An arginine projects from a helix of the target, a globin from Betaproteobacteria, and hydrogen-bonds to the light-chain backbone of the antibody Fv that serves as our starting design.

Target sequence: MRFNTMMVIPLFCLGCMMQPKPEASLYQRIGGLPMLTRISNQTLDIVSKDPKTSRSFEGVKMKTLKESLTNFLCVKTGGDCVYEGETMHKSHADLHITTAEFELMVDVLRERLDVNGVGTREKNELLKILAPMKRDIVTD

Starting design: VH: EVQLVESGGGLVKPGGSLKLSCAASGFTFSDYFMSWVRQTPEKRLEWVAMINQIGSKTYYPDSVKGRFTISRDNAKNTLYLQMSSLRSEDTAMYYCARNLDIYEFAYWGQGTLVTVSS VL: DIQMTQSPASQSASLGESVTITCLASQTIVSELAWYQQKPGKSPQLLIYAADDLADGVPSRFSGSGSGTKFSFKISSLQAEDFVSYYCQQYFNLPLTFGGGTKLEIK

Computed backbone of the complex, before any changes:
Amino acid sequence: MRFNTMMVIPLFCLGCMMQPKPEASLYQRIGGLPMLTRISNQTLDIVSKDPKTSRSFEGVKMKTLKESLTNFLCVKTGGDCVYEGETMHKSHADLHITTAEFELMVDVLRERLDVNGVGTREKNELLKILAPMKRDIVTD
Amino acid sequence: EVQLVESGGGLVKPGGSLKLSCAASGFTFSDYFMSWVRQTPEKRLEWVAMINQIGSKTYYPDSVKGRFTISRDNAKNTLYLQMSSLRSEDTAMYYCARNLDIYEFAYWGQGTLVTVSS
Amino acid sequence: DIQMTQSPASQSASLGESVTITCLASQTIVSELAWYQQKPGKSPQLLIYAADDLADGVPSRFSGSGSGTKFSFKISSLQAEDFVSYYCQQYFNLPLTFGGGTKLEIK
């Protein structure tokens, strides 16, 4: 009884101790929904008022856009959110967003991540996730 | 009800060390960034440290960077501030605060006094 | 770092008057500004967030305005309990920074 229990317990525990801990998701490492909401709101507030990028936001319901971007980033970083918005191509098809406009908006997002203290690793992982969407958004 | 209770303040000599604690209750502690904010004898408010929900990232102003370490134990619902190389200008009331939850910085503890003098 | 310049440092006023306190940010903070009240011996309490939104339970005699770099905080019809200290704080960028405070004193 005692001998068999001790042998089973140590072997079982050794297997568990040899496994690496699950790494926290990008969502958790960025700061979860509070940080993603903050980054989304600040980025959209800046780009919607900057003359270089503001044209794409004329007539847009900013509250709805902020919530949509926040949910999108939440899903893409591994959070438990639901994104029910249109595809990037469909939602941007008639905007004629230039490469220059897109890159300026990404620069604001990058700067917001930096000044809010999101780590360089997490910033780069997020930007890598977002990079392929340029083809779906830009039409120049 | 959100409650934040600081402890561990006291009198310490320059160059000394002190560790502050903050017991949190009334909310899911691990969902929030947490901060330490201090108020000097001149009544100036200064943010001095912040930590993310999982403790993987910490933030400091230049005035305390390298001397203060914020940490958290989410299993114990407790926030910490390890202070080292203390200076007379670190004399202040130290508040535990739940911050950066979107739009508010509305939950403060009652503070713990740290006095650095010879 | 964003510096917050709060003025005046102190202000005397009588019951029933109105006062205005100003904060200037060294660069734009859009509308990411809070105002706090601090009674003697107590911790700060949030009055206004997002420059002009009253926190729950805050009397309507308190108001805020401004965007960009210049912000104002107004108390209309001063009550006896209002003669305490007030602070602005930006939360647009880290490090989080506070104005120097305004002590409101009864004449």

All the structures and binding effects described here come from computation, and none has been measured. Residues are numbered sequentially along each chain, not by an antibody scheme.

That arginine is Arg38, and light-chain CDR3 meets it together with target Gln42, Ile46 and Arg112. The heavy-chain loops cover target Gly31, Pro34 and Met35 and reach the loop at Gly117. Each variant is made from, and compared with, the best design so far, which we call the template.

## Variant 1: heavy-chain 53 and light-chain 92

This variant changes heavy-chain glutamine 53 to aspartate and light-chain phenylalanine 92 to leucine. The glutamine hydrogen-bonds to the backbone of target Gly31. The phenylalanine lies against target Gln42, Ile46 and Arg112, while its backbone hydrogen-bonds to Arg38, Gln42 and Arg112.

Predicted binding is weaker, and the complex cannot be modelled reliably. Aspartate may be too short to reach the glycine, and leucine may cover less surface than the ring, but the pair does not separate these effects.

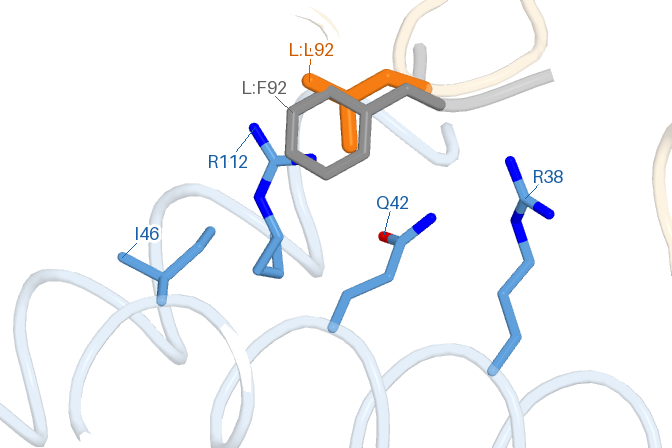
Light-chain phenylalanine 92 to leucine, laid onto the template's pose, with the old side chain gray, the new one orange, and target Arg38, Gln42, Ile46 and Arg112 blue. Here and below, any dashes link polar atoms that lie close in one sampled model; a bond that most other predictions lack is treated as absent in the text.

## Variant 2: heavy-chain 103 and light-chain 32

Here the changes are heavy-chain tyrosine 103 to methionine and light-chain glutamate 32 to arginine. The tyrosine has no consistent target contact in this template, and the glutamate grazes target Arg38 and Gln42.

The pair is expected to hurt. Its binding geometry is uncertain, though a positive charge beside target Arg38 is plausibly repelled. The methionine may share the blame.

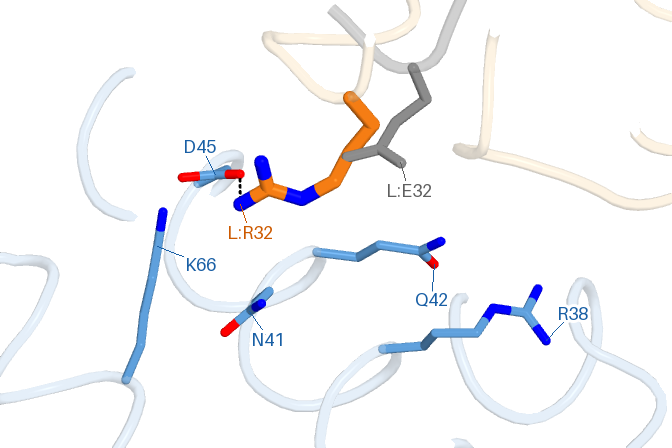
Light-chain glutamate 32 to arginine, with target Arg38, Asn41, Gln42, Asp45 and Lys66.

## Variant 3: heavy-chain 101

Changing heavy-chain aspartate 101 to leucine removes a charge from CDR3, where the aspartate only brushes target Pro34.

Predicted binding is about the same, so the template stays. The leucine is just as loosely engaged with the proline, which suggests it buries little here. Elsewhere, heavy-chain Ile54 loses its contact with target Arg29.

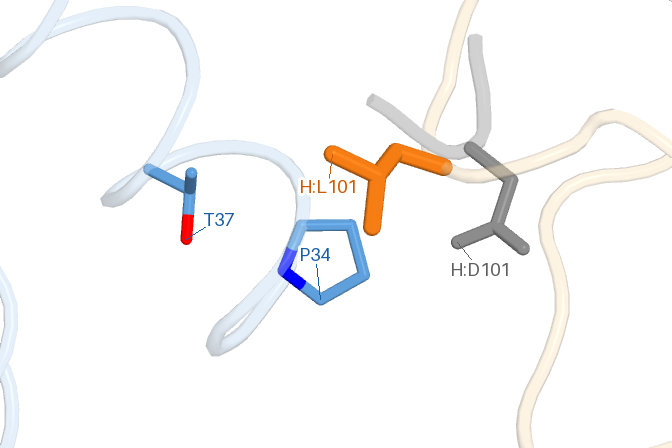
Heavy-chain aspartate 101 to leucine, with target Pro34 and Thr37.

## Variant 4: heavy-chain 59

Next comes heavy-chain tyrosine 59 to alanine, in CDR2. The tyrosine rests on target Gly117 and hydrogen-bonds to its backbone.

This variant is predicted to bind worse and yields no dependable pose. Glycine leaves the backbone open to a flat ring and its hydroxyl, and a methyl group presumably replaces neither.

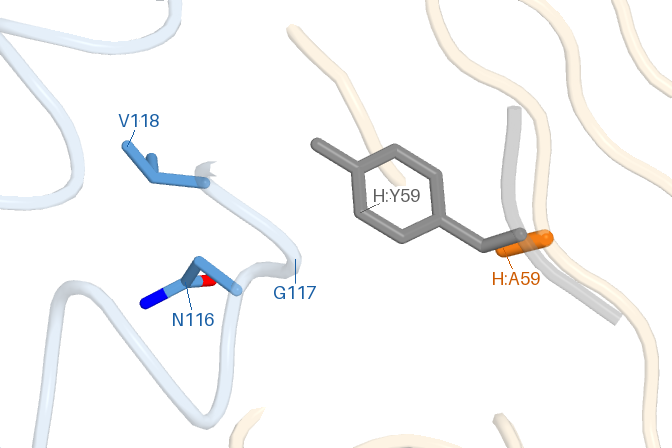
Heavy-chain tyrosine 59 to alanine, with target Asn116, Gly117 and Val118.

## Variant 5: heavy-chain 31

The change of heavy-chain aspartate 31 to threonine falls in CDR1, at a residue with no persistent target contact.

Predicted binding is essentially unchanged, and the aspartate is retained. Threonine finds no partner either, so the position probably lies outside the interface.

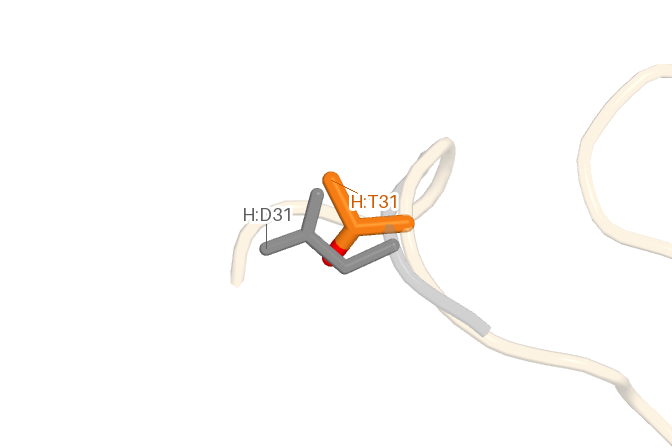
Heavy-chain aspartate 31 to threonine, with no target residue near enough to draw.

## Variant 6: heavy-chain 33 and light-chain 93

This variant combines heavy-chain phenylalanine 33 to histidine with light-chain asparagine 93 to tryptophan. The phenylalanine sits against target Gly31 and Met35, while the asparagine hydrogen-bonds to target Arg112 and touches Val115.

Together the changes are predicted to destabilize the complex, leaving no trustworthy structure to inspect. Histidine may be too polar beside the methionine, and tryptophan may trade a hydrogen bond for crowding. Either could account for the loss.

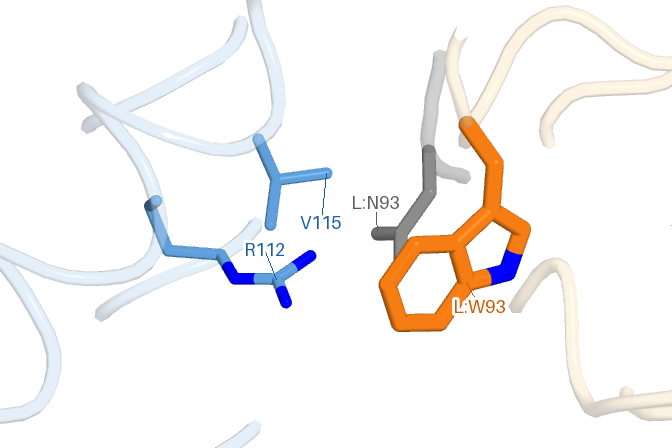
Light-chain asparagine 93 to tryptophan, with target Arg112 and Val115.

## Variant 7: heavy-chain 56

Heavy-chain serine 56 to aspartate adds a negative charge to CDR2, where the serine makes glancing contact with target Arg29.

The change is expected to hurt. One might have anticipated a salt bridge, but the Fv cannot be placed with confidence, and the contacts do not explain the result.

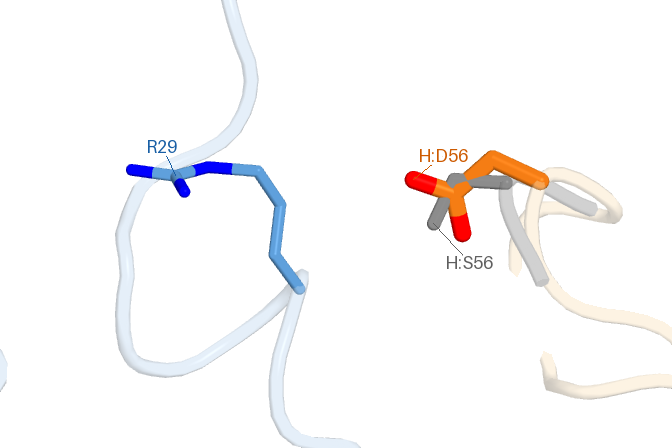
Heavy-chain serine 56 to aspartate, with target Arg29.

## Variant 8: light-chain 30

Light-chain valine 30 to tyrosine enlarges a CDR1 residue that just reaches target Asp45 and Lys49.

Predicted binding is stronger, and this variant becomes the template. The tyrosine lies along target Asp45, Ile46 and Lys49, although heavy-chain Ile54 lets go of target Arg29. The ring probably spans a gap that valine could not, covering the isoleucine and the lysine's aliphatic stem while its hydroxyl tolerates the charged surroundings.

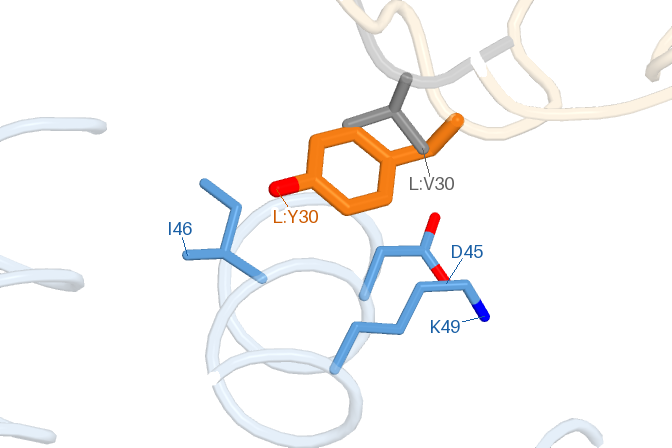
Light-chain valine 30 to tyrosine, with target Asp45, Ile46 and Lys49.

## Variant 9: light-chain 92

Now light-chain phenylalanine 92 to leucine is made alone. In the template, the phenylalanine still contacts target Gln42, Ile46 and Arg112, with backbone hydrogen bonds to Arg38, Gln42 and Arg112.

The variant is predicted to bind far worse, and no reliable pose emerges. Hydrophobicity alone appears insufficient here. The broad ring may both fill the site and hold the loop's backbone in position.

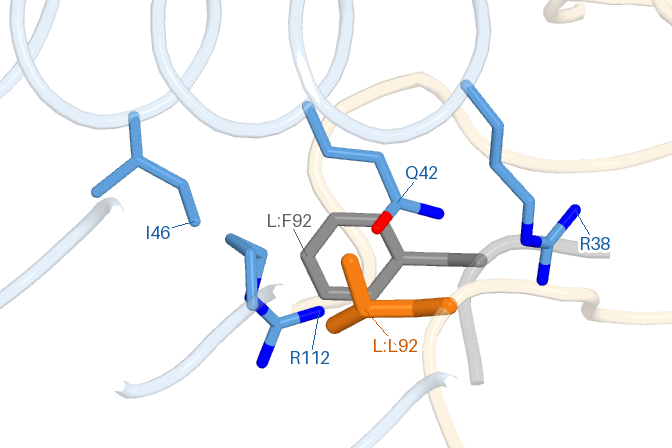
Light-chain phenylalanine 92 to leucine, with target Arg38, Gln42, Ile46 and Arg112.

## Variant 10: heavy-chain 54 and 57

Both changes lie in heavy-chain CDR2: isoleucine 54 to valine and lysine 57 to leucine. The isoleucine leans on target Gln28, and the lysine skims target Gly117.

Predicted binding is weaker. The valine has no lasting contact, the leucine only brushes target Arg29, Ile30 and Gly117 through Gly119, and light-chain Glu32 no longer rests against target Gln42. Lost reach at one position or lost charge at the other could be responsible.

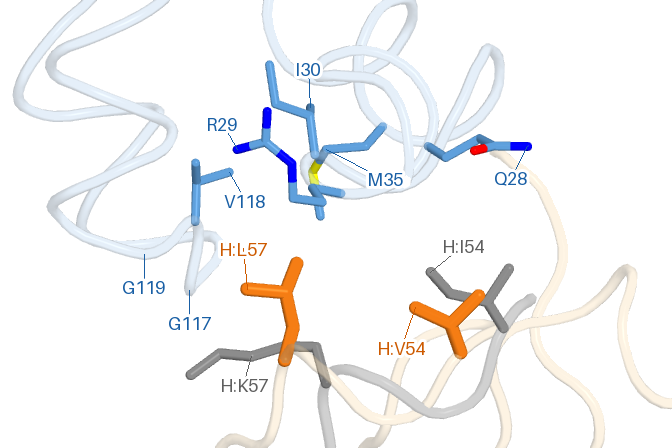
Heavy-chain isoleucine 54 to valine and lysine 57 to leucine, with target Gln28, Arg29, Ile30, Met35 and Gly117 through Gly119.

## Variant 11: heavy-chain 101

Heavy-chain aspartate 101 to leucine returns, now on the template carrying light-chain Tyr30. The aspartate again has only marginal contact with target Pro34.

Predicted binding hardly moves, and the change is not kept. This time the leucine settles against target Thr37, but that contact seems too little to matter by itself.

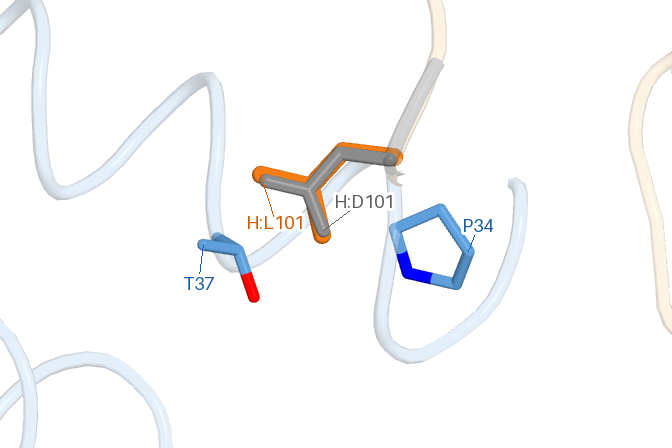
Heavy-chain aspartate 101 to leucine, beside target Pro34 and Thr37.

## Variant 12: heavy-chain 101 and 102

This variant pairs heavy-chain aspartate 101 to leucine with heavy-chain isoleucine 102 to valine. The aspartate grazes target Pro34, and the isoleucine lies against Pro34 and Met35.

The pair is predicted to stabilize the complex, and both changes enter the template. Leucine meets target Thr37, while valine keeps Pro34 and Met35 and adds Arg38. Light-chain Glu32 loses its packing against target Gln42.

Since the leucine alone is neutral, the valine appears to make the difference, perhaps by letting the loop sit closer to the helix. Whether it needs the leucine beside it is untested.

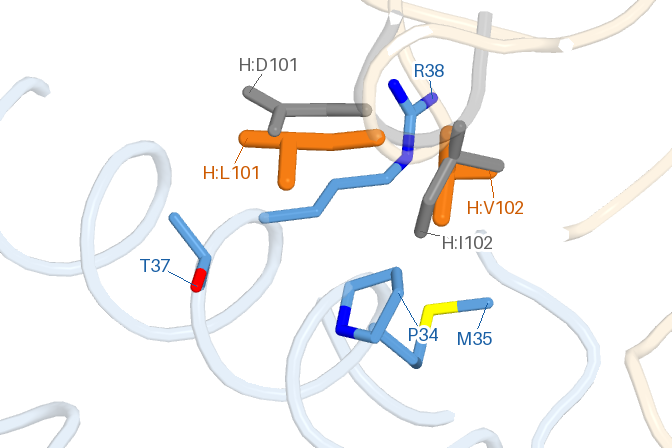
Heavy-chain aspartate 101 to leucine and isoleucine 102 to valine, with target Pro34, Met35, Thr37 and Arg38.

## Variant 13: heavy-chain 103

Heavy-chain tyrosine 103 to glycine removes a whole side chain from CDR3. In the current template, that tyrosine presses against target Arg38.

Predicted binding is far stronger, making this the new template. The glycine scarcely contacts the arginine, while light-chain Glu32 regains its packing against target Gln42. The ring may have been crowding the arginine and its neighbours, or glycine may allow a more favorable loop conformation. The earlier methionine cannot settle this, because it came with another change.

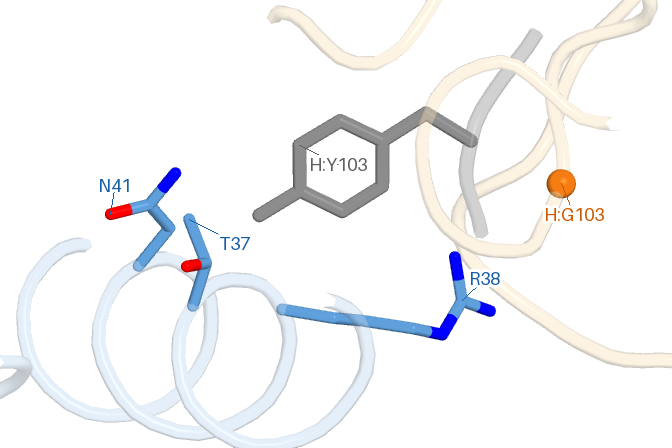
Heavy-chain tyrosine 103 to glycine, with target Thr37, Arg38 and Asn41.

## Variant 14: light-chain 92

Light-chain phenylalanine 92 to leucine is now made alongside the altered heavy-chain CDR3. The phenylalanine covers target Gln42, Ile46 and Arg112, and its backbone hydrogen-bonds to Arg38 and Gln42.

The change is expected to hurt badly. Leucine keeps target Gln42 and Arg112, with backbone hydrogen bonds to both, but loses Ile46 and the bond to Arg38. Light-chain Glu32 also loses its hydrogen bond to target Gln42, and a new salt bridge between light-chain Asp53 and target Lys63 does not compensate. This suggests that the ring's reach to the isoleucine helps seat the whole light chain.

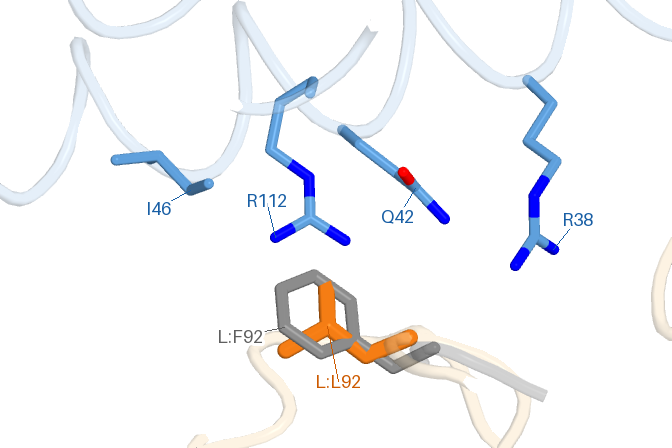
Light-chain phenylalanine 92 to leucine, among target Arg38, Gln42, Ile46 and Arg112.

## What this target wants

The best design is variant 13, which is predicted to bind far better than the start. It carries light-chain Tyr30 and heavy-chain Leu101, Val102 and Gly103.

Final design: VH: EVQLVESGGGLVKPGGSLKLSCAASGFTFSDYFMSWVRQTPEKRLEWVAMINQIGSKTYYPDSVKGRFTISRDNAKNTLYLQMSSLRSEDTAMYYCARNLLVGEFAYWGQGTLVTVSS VL: DIQMTQSPASQSASLGESVTITCLASQTIYSELAWYQQKPGKSPQLLIYAADDLADGVPSRFSGSGSGTKFSFKISSLQAEDFVSYYCQQYFNLPLTFGGGTKLEIK

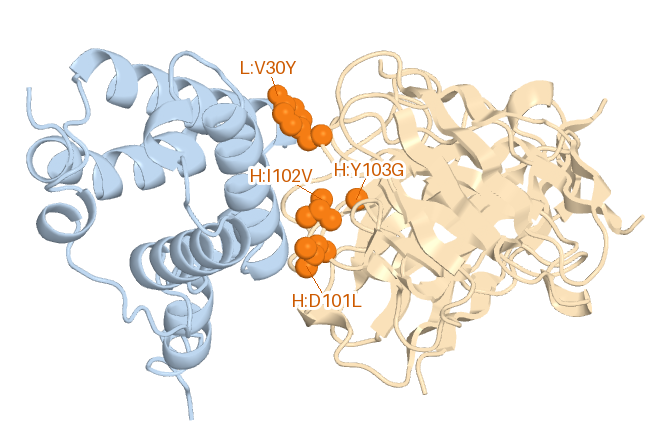
The whole final complex, with the target pale blue, the binder pale orange, and the side chains that differ from the start as orange spheres.

The predictions favor aromatic rings around target Ile46: phenylalanine at light-chain 92 and tyrosine at light-chain 30. Target Arg38 is held by the backbone of light-chain Tyr91 and Phe92 and by a salt bridge with light-chain Glu32. Beside it, the preferred heavy-chain CDR3 has leucine at 101 and a compact valine at 102 over target Pro34, followed by glycine at 103.

At the edge of the site, the predictions favor keeping heavy-chain Tyr59 over target Gly117. The final model also places heavy-chain Phe33 against target Met35, with polar links from heavy-chain Gln53 to target Gly31, heavy-chain Lys57 to target Glu122, and light-chain Asn93 to target Arg112. These latter binder residues were changed only in pairs, so their individual worth is less certain.

The predictions argue against leucine at light-chain 92, alanine at heavy-chain 59, aspartate at heavy-chain 56, a bulky ring at heavy-chain 103 and, more tentatively, a positive charge at light-chain 32, next to target Arg38.